# A minibinder against an archaeal DZANK-type domain protein

Target, a DZANK-type domain-containing protein from a Thermoprotei archaeon: MGEDALNYSSNVIAEFLAKLTGVEWTFVSLREEVAGNASQKLLALRPKLVELINNAKSISGEMGGKGVKSISLWMEDGKVLRIALDEGGVIVVKHEFKADSEVARAISTLLSPKVIKCSNCGLDLKLAYNRCTSCLSILPFITDMCPFCGLDLAVKKCPSCNVSVYSDGSRVPLLFKKSYARFRRIEV

Starting binder, 88 residues: GEEEEEFRPFFIGSPVFLVSNGDDVTLAVSPPSKKGDPDFPFPPVTLSQLKEGFKEALKTPMSPRLRELIEKILDNLDEIQEAVEEES

Folding the sequences together gives this model.
């Protein structure tokens, strides 16, 4: 079981989130590790942040709802404070409203890395720390394009069978390259 | 594809709602308002508006357990607001 190999450290999570467009600051406190560029005063607030989310979970349960993983608040300066709870701790991000869905998706991806399978041979294409070969930003691996510099990451080779695959593990067709895309549409 | 994300308002008490899309929750003060997006009805509210909404909800009948939970949230929001304002 490689469960520990799939847990990103607080430093990796904080580094990725801080580079998203519109993020003002982060505070990441997971598994006894603290990272981010928020002030140290947020460390003392950690128990209250956990209590807030747990109280929201209890309210949701009283009303027959599903769980709560995060809470977002619209601050007086027009920005959003997002508080996400995981079994290992808390992630807090302050960001511009326009970034809200992107930040939420990034947190979900970072806390629950997907195992992607090669569609040709079935190999688990395990998620690991990876960096963009252009800008060196840490990537959560499930992306077709570097979110920081735009490098196209959509195609890679399976290390077991050497077939070209998209980032979701699906096979790149032998007859469907960019240079052949116009021909295929015409023939069909 | 077959399943879209759900936004489900959960009444805490008028006028305060929890709005969920499955994994995320937004605390909100107003009922759904936008035509064309009934599953994402709540704009974000300011922290001050949220606190006033919780105080107004406490004026309505509710279970003792729900009242206790709302009062605990109100106790924590002042500390959270102060700490976050210092980061700005």
């Amino acid at each position: 079981m490689g469960e520990d190999a799939l847990n990103y450290s607080s430093n990796v999570i904080a580094e990725f989130l801080a580079k998203l467009t519109g993020v003002e600051w982060t505070f990441v406190s997971l598994r006894e590790e603290v990272a981010g560029n928020a002030s140290q005063k947020l460390l003392a607030l950690r128990p209250k942040l956990v209590e807030l989310i747990n109280n929201a979970k209890s309210i949701s349960g009283e009303m027959g709802g599903k769980g709560v993983k995060s809470i977002s608040l619209w601050m007086e300066d027009g920005k959003v404070l997002r508080i996400a709870l995981d079994e290992g701790g808390v992630i807090v991000v302050k960001h511009e409203f326009k970034a809200d869905s992107e930040v939420a998706r990034a947190i979900s991806t970072l806390l629950s890395p997907k195992v992607i399978k090669c569609s040709n041979c079935g190999l688990d294409l395990k998620l690991a720390y990876n960096r963009c070969t252009s800008c060196l930003s840490i990537l959560p691996f499930i992306t077709d394009m570097c979110p920081f510099c735009g490098l196209d990451l959509a195609v890679k080779k399976c290390p077991s069978c050497n077939v070209s695959v998209y980032s979701d593990g699906s096979r790149v067709p032998l007859l469907f390259k960019k240079s052949y895309a116009r021909f295929r549409r015409i023939e069909v | 594809g077959e399943e879209e994300e759900e936004f489900r308002p959960f009444f805490i008490g008028s006028p305060v709602f929890l709005v969920s899309n499955g994994d995320d929750v937004t605390l909100a003060v107003s009922p759904p308002s936008k035509k064309g997006d009934p599953d994402f009805p709540f704009p974000p509210v300011t922290l001050s508006q949220l606190k006033e909404g919780f105080k107004e909800a406490l004026k309505t009948p509710m279970s003792p357990r729900l009242r206790e939970l709302i009062e605990k949230i109100l106790d924590n929001l002042d500390e959270i607001q102060e700490a976050v304002e210092e980061e700005s």

The site has two parts. A helical face of the target presents Leu45, Leu49, Leu52, Asn55 and Ile59 to the binder's second helix. Beside it, a target loop from Gly64 to Lys69 leads into a strand from Ser70 to Met75, which forms backbone hydrogen bonds with binder Val25 and Leu47. All structures and binding outcomes here are computed predictions, and none has been measured.

## The turn between binder strands 2 and 3

The first mutant is Gly22Gln. Binder Gly22 only grazes target Gly67. With this swap, the binder is predicted to hold the target more strongly, and the mutant becomes the running best. Gln22 finds no steady partner, while binder Ile12 loses target Ile59 and binder Asp23 loses its backbone hydrogen bond to target Lys69. The contacts do not explain the gain, though replacing a glycine may restrict the turn's flexibility.

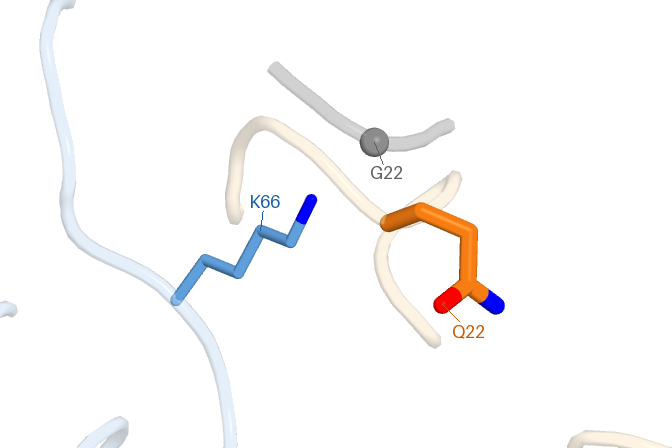
Gly22Gln near target Lys66, with the old binder laid onto the new pose, the old residue gray, the new one orange and the target blue. Dashes in these pictures mark polar contacts in a single prediction; the text counts only contacts that most of the models share.

## The binder's second helix and a loop

Ser30Gly and Asp78Glu come together, in a binder loop and the second helix respectively. Neither old residue has a steady target contact. The model suggests that the pair leaves affinity about where it was, and the running best stands. The new residues also stay clear of the target, which probably accounts for the indifference.

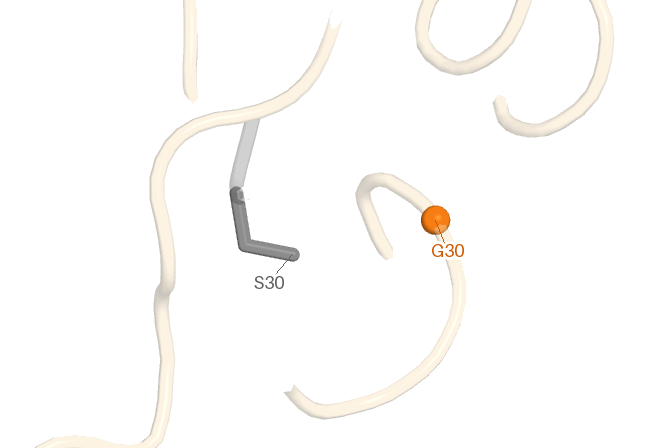
Ser30Gly, with the old binder laid onto the new pose and no target residue close enough to draw.

Leu69Thr and Asn76Ile both alter the helix's contact face. Binder Leu69 rests on target Asn55, Ser58 and Ile59, and binder Asn76 hydrogen-bonds to target Glu51 and Asn55 while touching Leu52. After these swaps, predicted affinity is about the same, and neither is kept. Thr69 retains target Asn55 and Ile59, while Ile76 gives up the hydrogen bonds and lies against target Lys48, Glu51 and Leu52. Nonpolar contact may compensate for lost polar bonds, but the two effects cannot be separated.

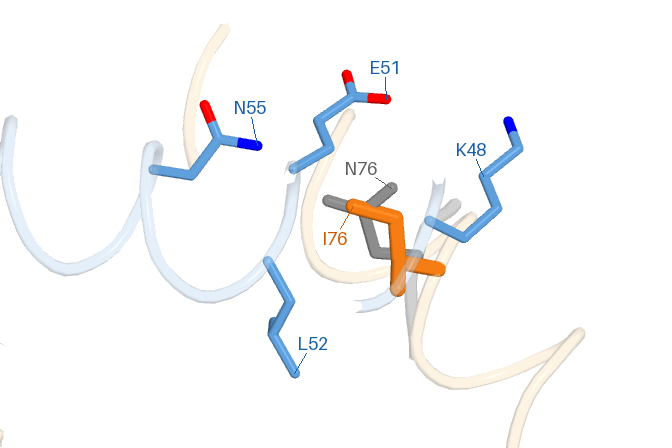
Asn76Ile with target Lys48, Glu51, Leu52 and Asn55.

Leu77Gln replaces a binder leucine that nestles against target Leu52 and Leu73. The calculations indicate that it disfavors complex formation, so Leu77 stays. The mutant yields no reliable pose from which to read contacts. A likely reason is that an amide between two leucines pays to shed water and finds no hydrogen-bond partner in return.

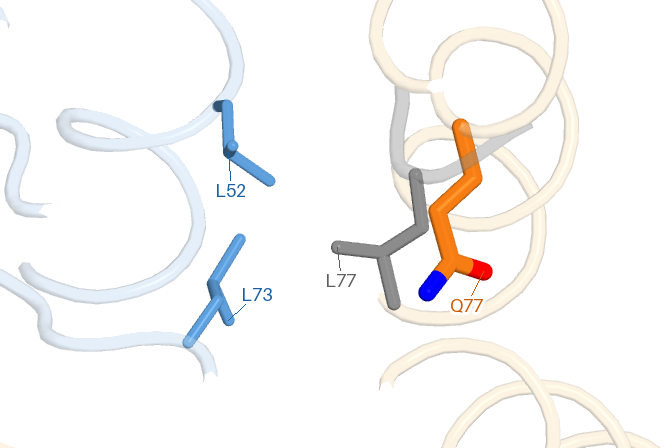
Leu77Gln with target Leu52 and Leu73.

Binder Lys72 leans on target Asn55. For the Lys72His mutant, predicted affinity stays roughly level with the running best, and the swap is not kept. The shorter histidine hardly reaches that asparagine, suggesting that the lysine's contact contributes little.

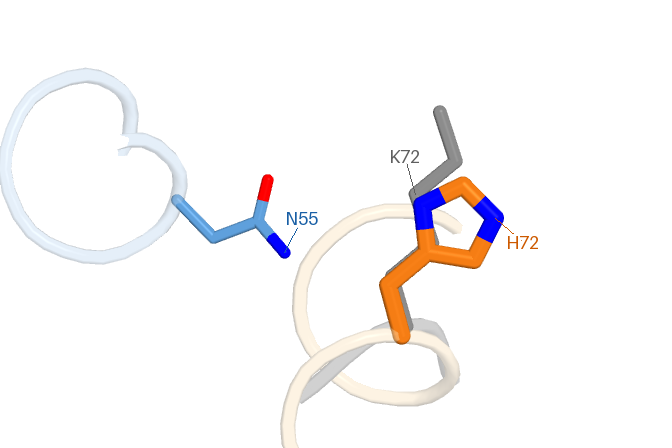
Lys72His with target Asn55.

## The target's loop and adjoining strand

Asp24Glu lengthens an acid in binder strand 3 that has no steady target contact in the running best. The computed verdict is neutral, and Asp24 remains. Glu24 reaches target Lys69 but forms no salt bridge, and this touch alone seems to add little.

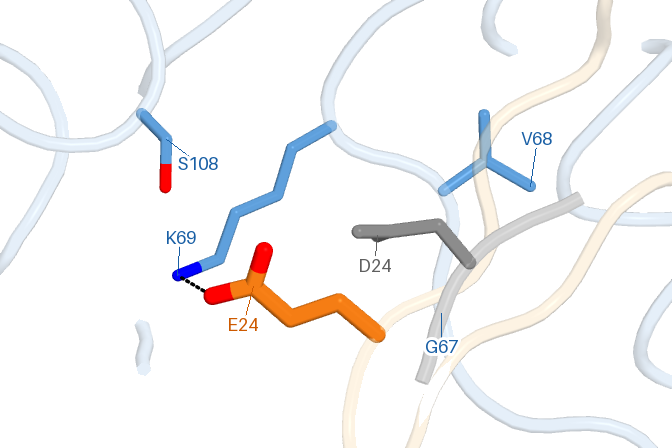
Asp24Glu with target Gly67, Val68, Lys69 and Ser108.

Ser20Gln, in binder strand 2, is paired with Asp23Glu in the turn. Neither old residue holds a steady target contact at this point. Edited this way, the binder is expected to bind more strongly, and both swaps enter the running best. Gln20 hydrogen-bonds to target Ser60 and the backbone of Lys66 and Gly67. Glu23 forms a salt bridge with target Lys69 and backbone hydrogen bonds with Lys69 and Ser70. The longer side chains plausibly span gaps that the shorter ones could not, although the credit belongs to the pair.

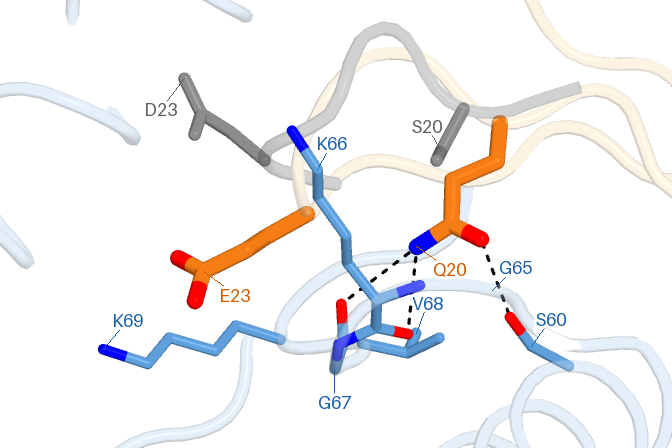
Ser20Gln and Asp23Glu with target Ser60 and the Gly65 to Lys69 loop, the old binder laid onto the new pose.

Asp24His and Glu79Ala remove two binder acids. Asp24 now hydrogen-bonds to target Ser70 and pairs with Arg82, while Glu79, on the helix, forms a salt bridge with target Lys48. The model puts affinity higher than before, and both swaps are carried forward. His24 keeps the hydrogen bond and adds packing against target Ser70, and Ala79 still touches target Lys48. Binder Leu27 also gains a backbone hydrogen bond to target Ser72. Closer fit along the strand may outweigh two exposed salt bridges, but neither swap is tested alone.

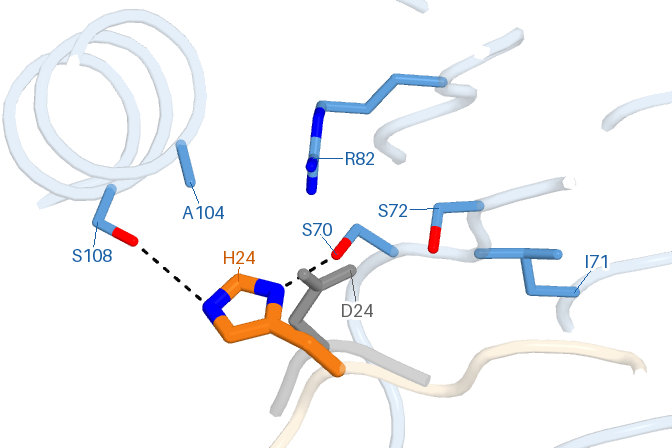
Asp24His with target Ser70, Ile71, Ser72, Arg82, Ala104 and Ser108.

Val45Thr changes a binder loop residue whose backbone hydrogen-bonds to target Trp74 and Glu76. After the swap, modelled affinity is higher, and this mutant becomes the running best. Thr45 itself only brushes target Trp74. However, binder Thr46 gains a hydrogen bond to target Glu76, binder His24 meets target Arg82, and binder Leu18 meets target Ser60, while binder Leu27 loses its new backbone bond. The benefit may be indirect, through a small reseating of the binder.

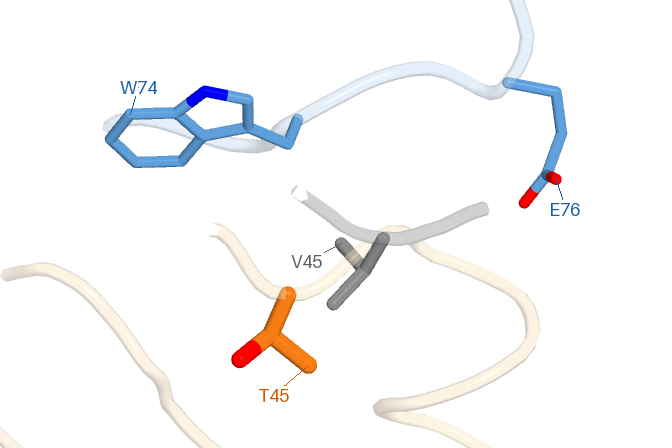
Val45Thr with target Trp74 and Glu76.

## The tip of the second helix

Glu87Met replaces a binder residue that makes only glancing contact with target Ser39 and Lys41. The calculations indicate a roughly neutral effect on complex formation, and Glu87 stays. Met87 settles against target Trp25, Ala38 and Leu42, a chemically suitable patch. Added packing may count for little at a helix end that can fray.

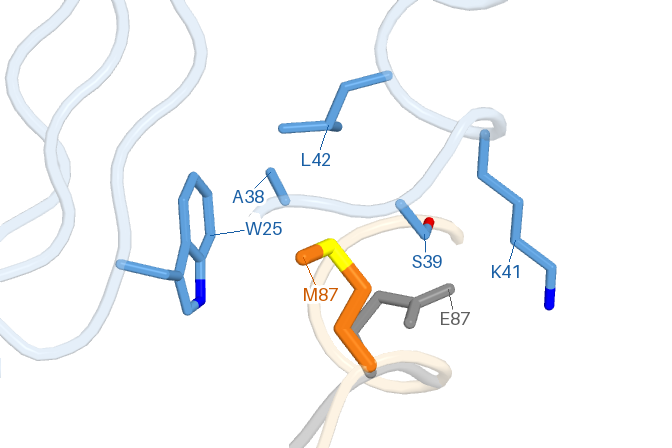
Glu87Met with target Trp25, Ala38, Ser39, Lys41 and Leu42.

## Both ends of the target strand

Gln20Ser and Thr45Val restore two starting residues. Binder Gln20 hydrogen-bonds to target Ser60 and the Gly67 backbone, while binder Thr45 skims target Trp74. For this mutant, predicted affinity falls far below the running best, so Gln20 and Thr45 stay. Ser20 loses both hydrogen bonds, Val45 skims the tryptophan much as threonine does, and binder His24 loses packing on target Ser72 and Arg82. The contacts point toward the glutamine's reach, but Thr45 was favorable on its own, so both reversals may contribute.

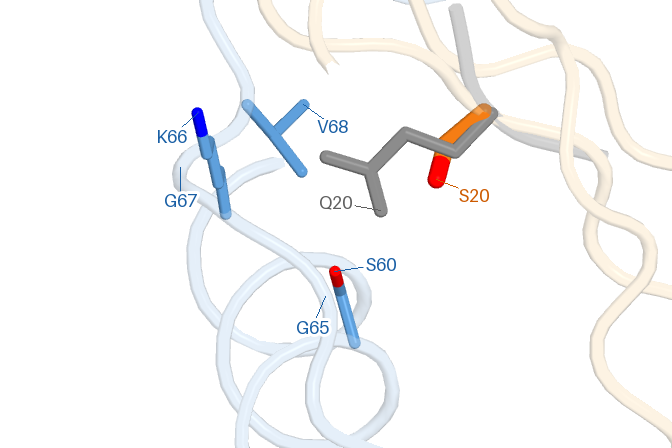
Gln20Ser with target Ser60, Gly65, Lys66, Gly67 and Val68.

Leu47Arg is paired with Glu86Arg. Binder Leu47, in the first helix, sits on target Leu73 and Met75 and forms a backbone hydrogen bond with Trp74. Binder Glu86 has no steady partner. The computed verdict is a large loss, and both swaps are dropped. Arg47 loses the packing and the backbone bond, Arg86 makes no steady contact, and binder His24 shifts toward target Ala104 and Ile107. A charged group in the leucine's hydrophobic seat is the likeliest cause, though that swap is not isolated.

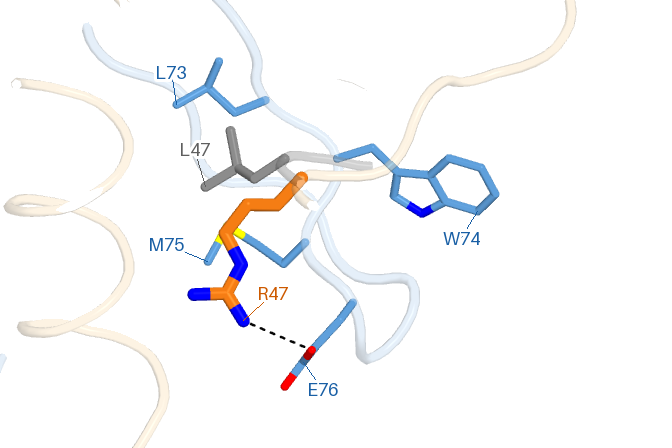
Leu47Arg with target Leu73, Trp74, Met75 and Glu76.

## The margins of the interface

Phe11Leu alters binder strand 1, where the phenylalanine just grazes target Met63. With this swap, the binder is predicted to bind about as strongly, and Phe11 is retained. Leu11 grazes the same methionine. Binder Gln20 and Gln22 gain contacts with target Lys66 while binder His24 loses several along the target strand, and these changes may offset one another.

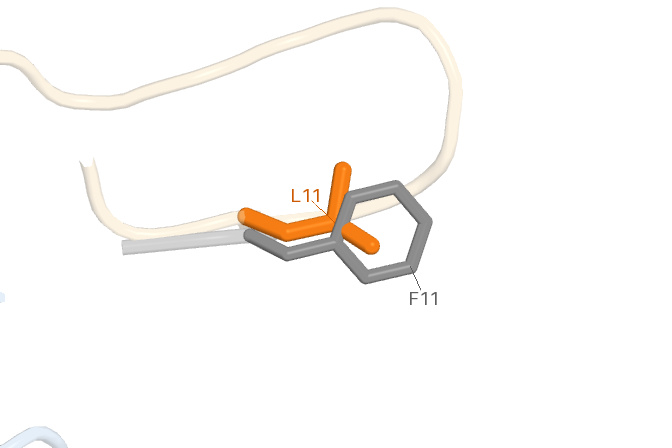
Phe11Leu, with no target residue close enough to draw.

Thr46Pro replaces a binder loop residue that hydrogen-bonds to target Glu76. The model suggests that affinity remains about where it was, and the running best is unchanged. Pro46 loses that bond and only lightly touches target Trp74 and Glu76. The bond appears dispensable, or proline's rigidity may make up for it.

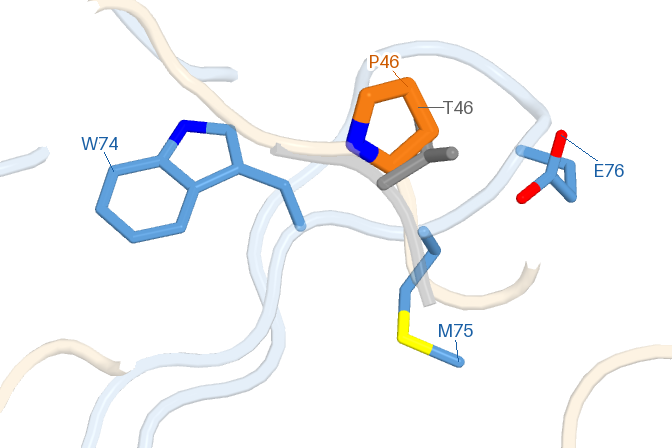
Thr46Pro with target Trp74, Met75 and Glu76.

Phe11Tyr adds a hydroxyl to the binder ring that grazes target Met63. After this swap, predicted affinity is lower, and Phe11 stays. Tyr11 makes the same faint contact, but binder Leu18 loses target Ser60, and binder His24 moves from target Ser70 and Ile71 toward Ala104 and Ile107. Since leucine is tolerated, the added polarity may unsettle the binder's own packing, though the local contacts do not explain the loss.

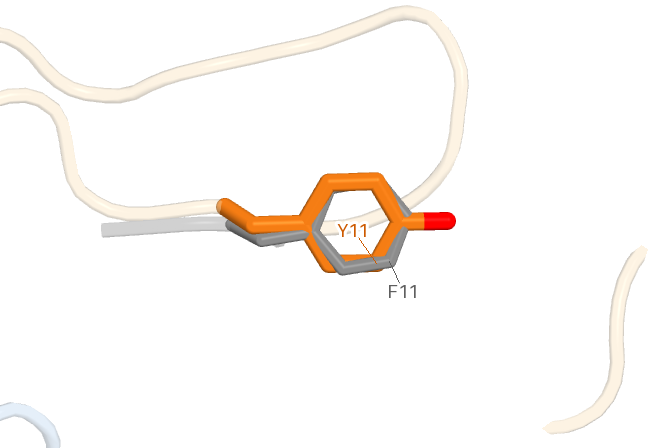
Phe11Tyr, with no target residue near enough to be shown.

## What the target wants

The best design is the Val45Thr mutant, which also carries Ser20Gln, Gly22Gln, Asp23Glu, Asp24His and Glu79Ala. Its modelled interface is confident, and it is predicted to bind far better than the starting binder.

Final sequence: GEEEEEFRPFFIGSPVFLVQNQEHVTLAVSPPSKKGDPDFPFPPTTLSQLKEGFKEALKTPMSPRLRELIEKILDNLDAIQEAVEEES

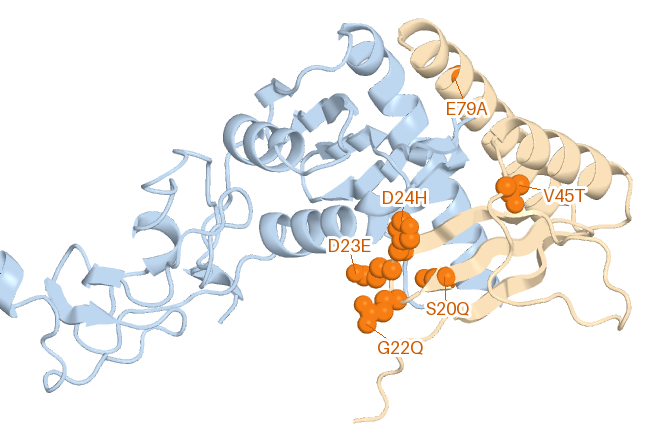
The whole final complex, with the target pale blue, the binder pale orange and side chains that differ from the start as orange spheres.

The predictions favor a hydrophobic center. Binder Leu77 lies against target Leu52 and Leu73, and binder Leu47 against target Leu73 and Met75. Binder Leu18, Leu66, Ile73, Ile80 and Val84 extend this packing, though none was varied.

Along the target's loop and strand, the predictions favor backbone pairing through binder positions 23, 25 and 47, supported by polar side chains with enough reach. Binder Gln20 reaches target Ser60 and Gly67, binder Glu23 pairs with target Lys69, and binder His24 meets target Ser70, Ser72 and Arg82. All three arrived in paired swaps, so their individual worth is uncertain. Binder Gln22 and Thr45 are each favored despite little direct contact.

The swaps tried at binder positions 30, 46, 69, 72, 76, 78 and 87 bring no predicted gain, whether alone or in pairs. The predictions argue against a polar residue at binder position 77, tyrosine at 11, a joint return to Ser20 and Val45, and probably a charge at 47.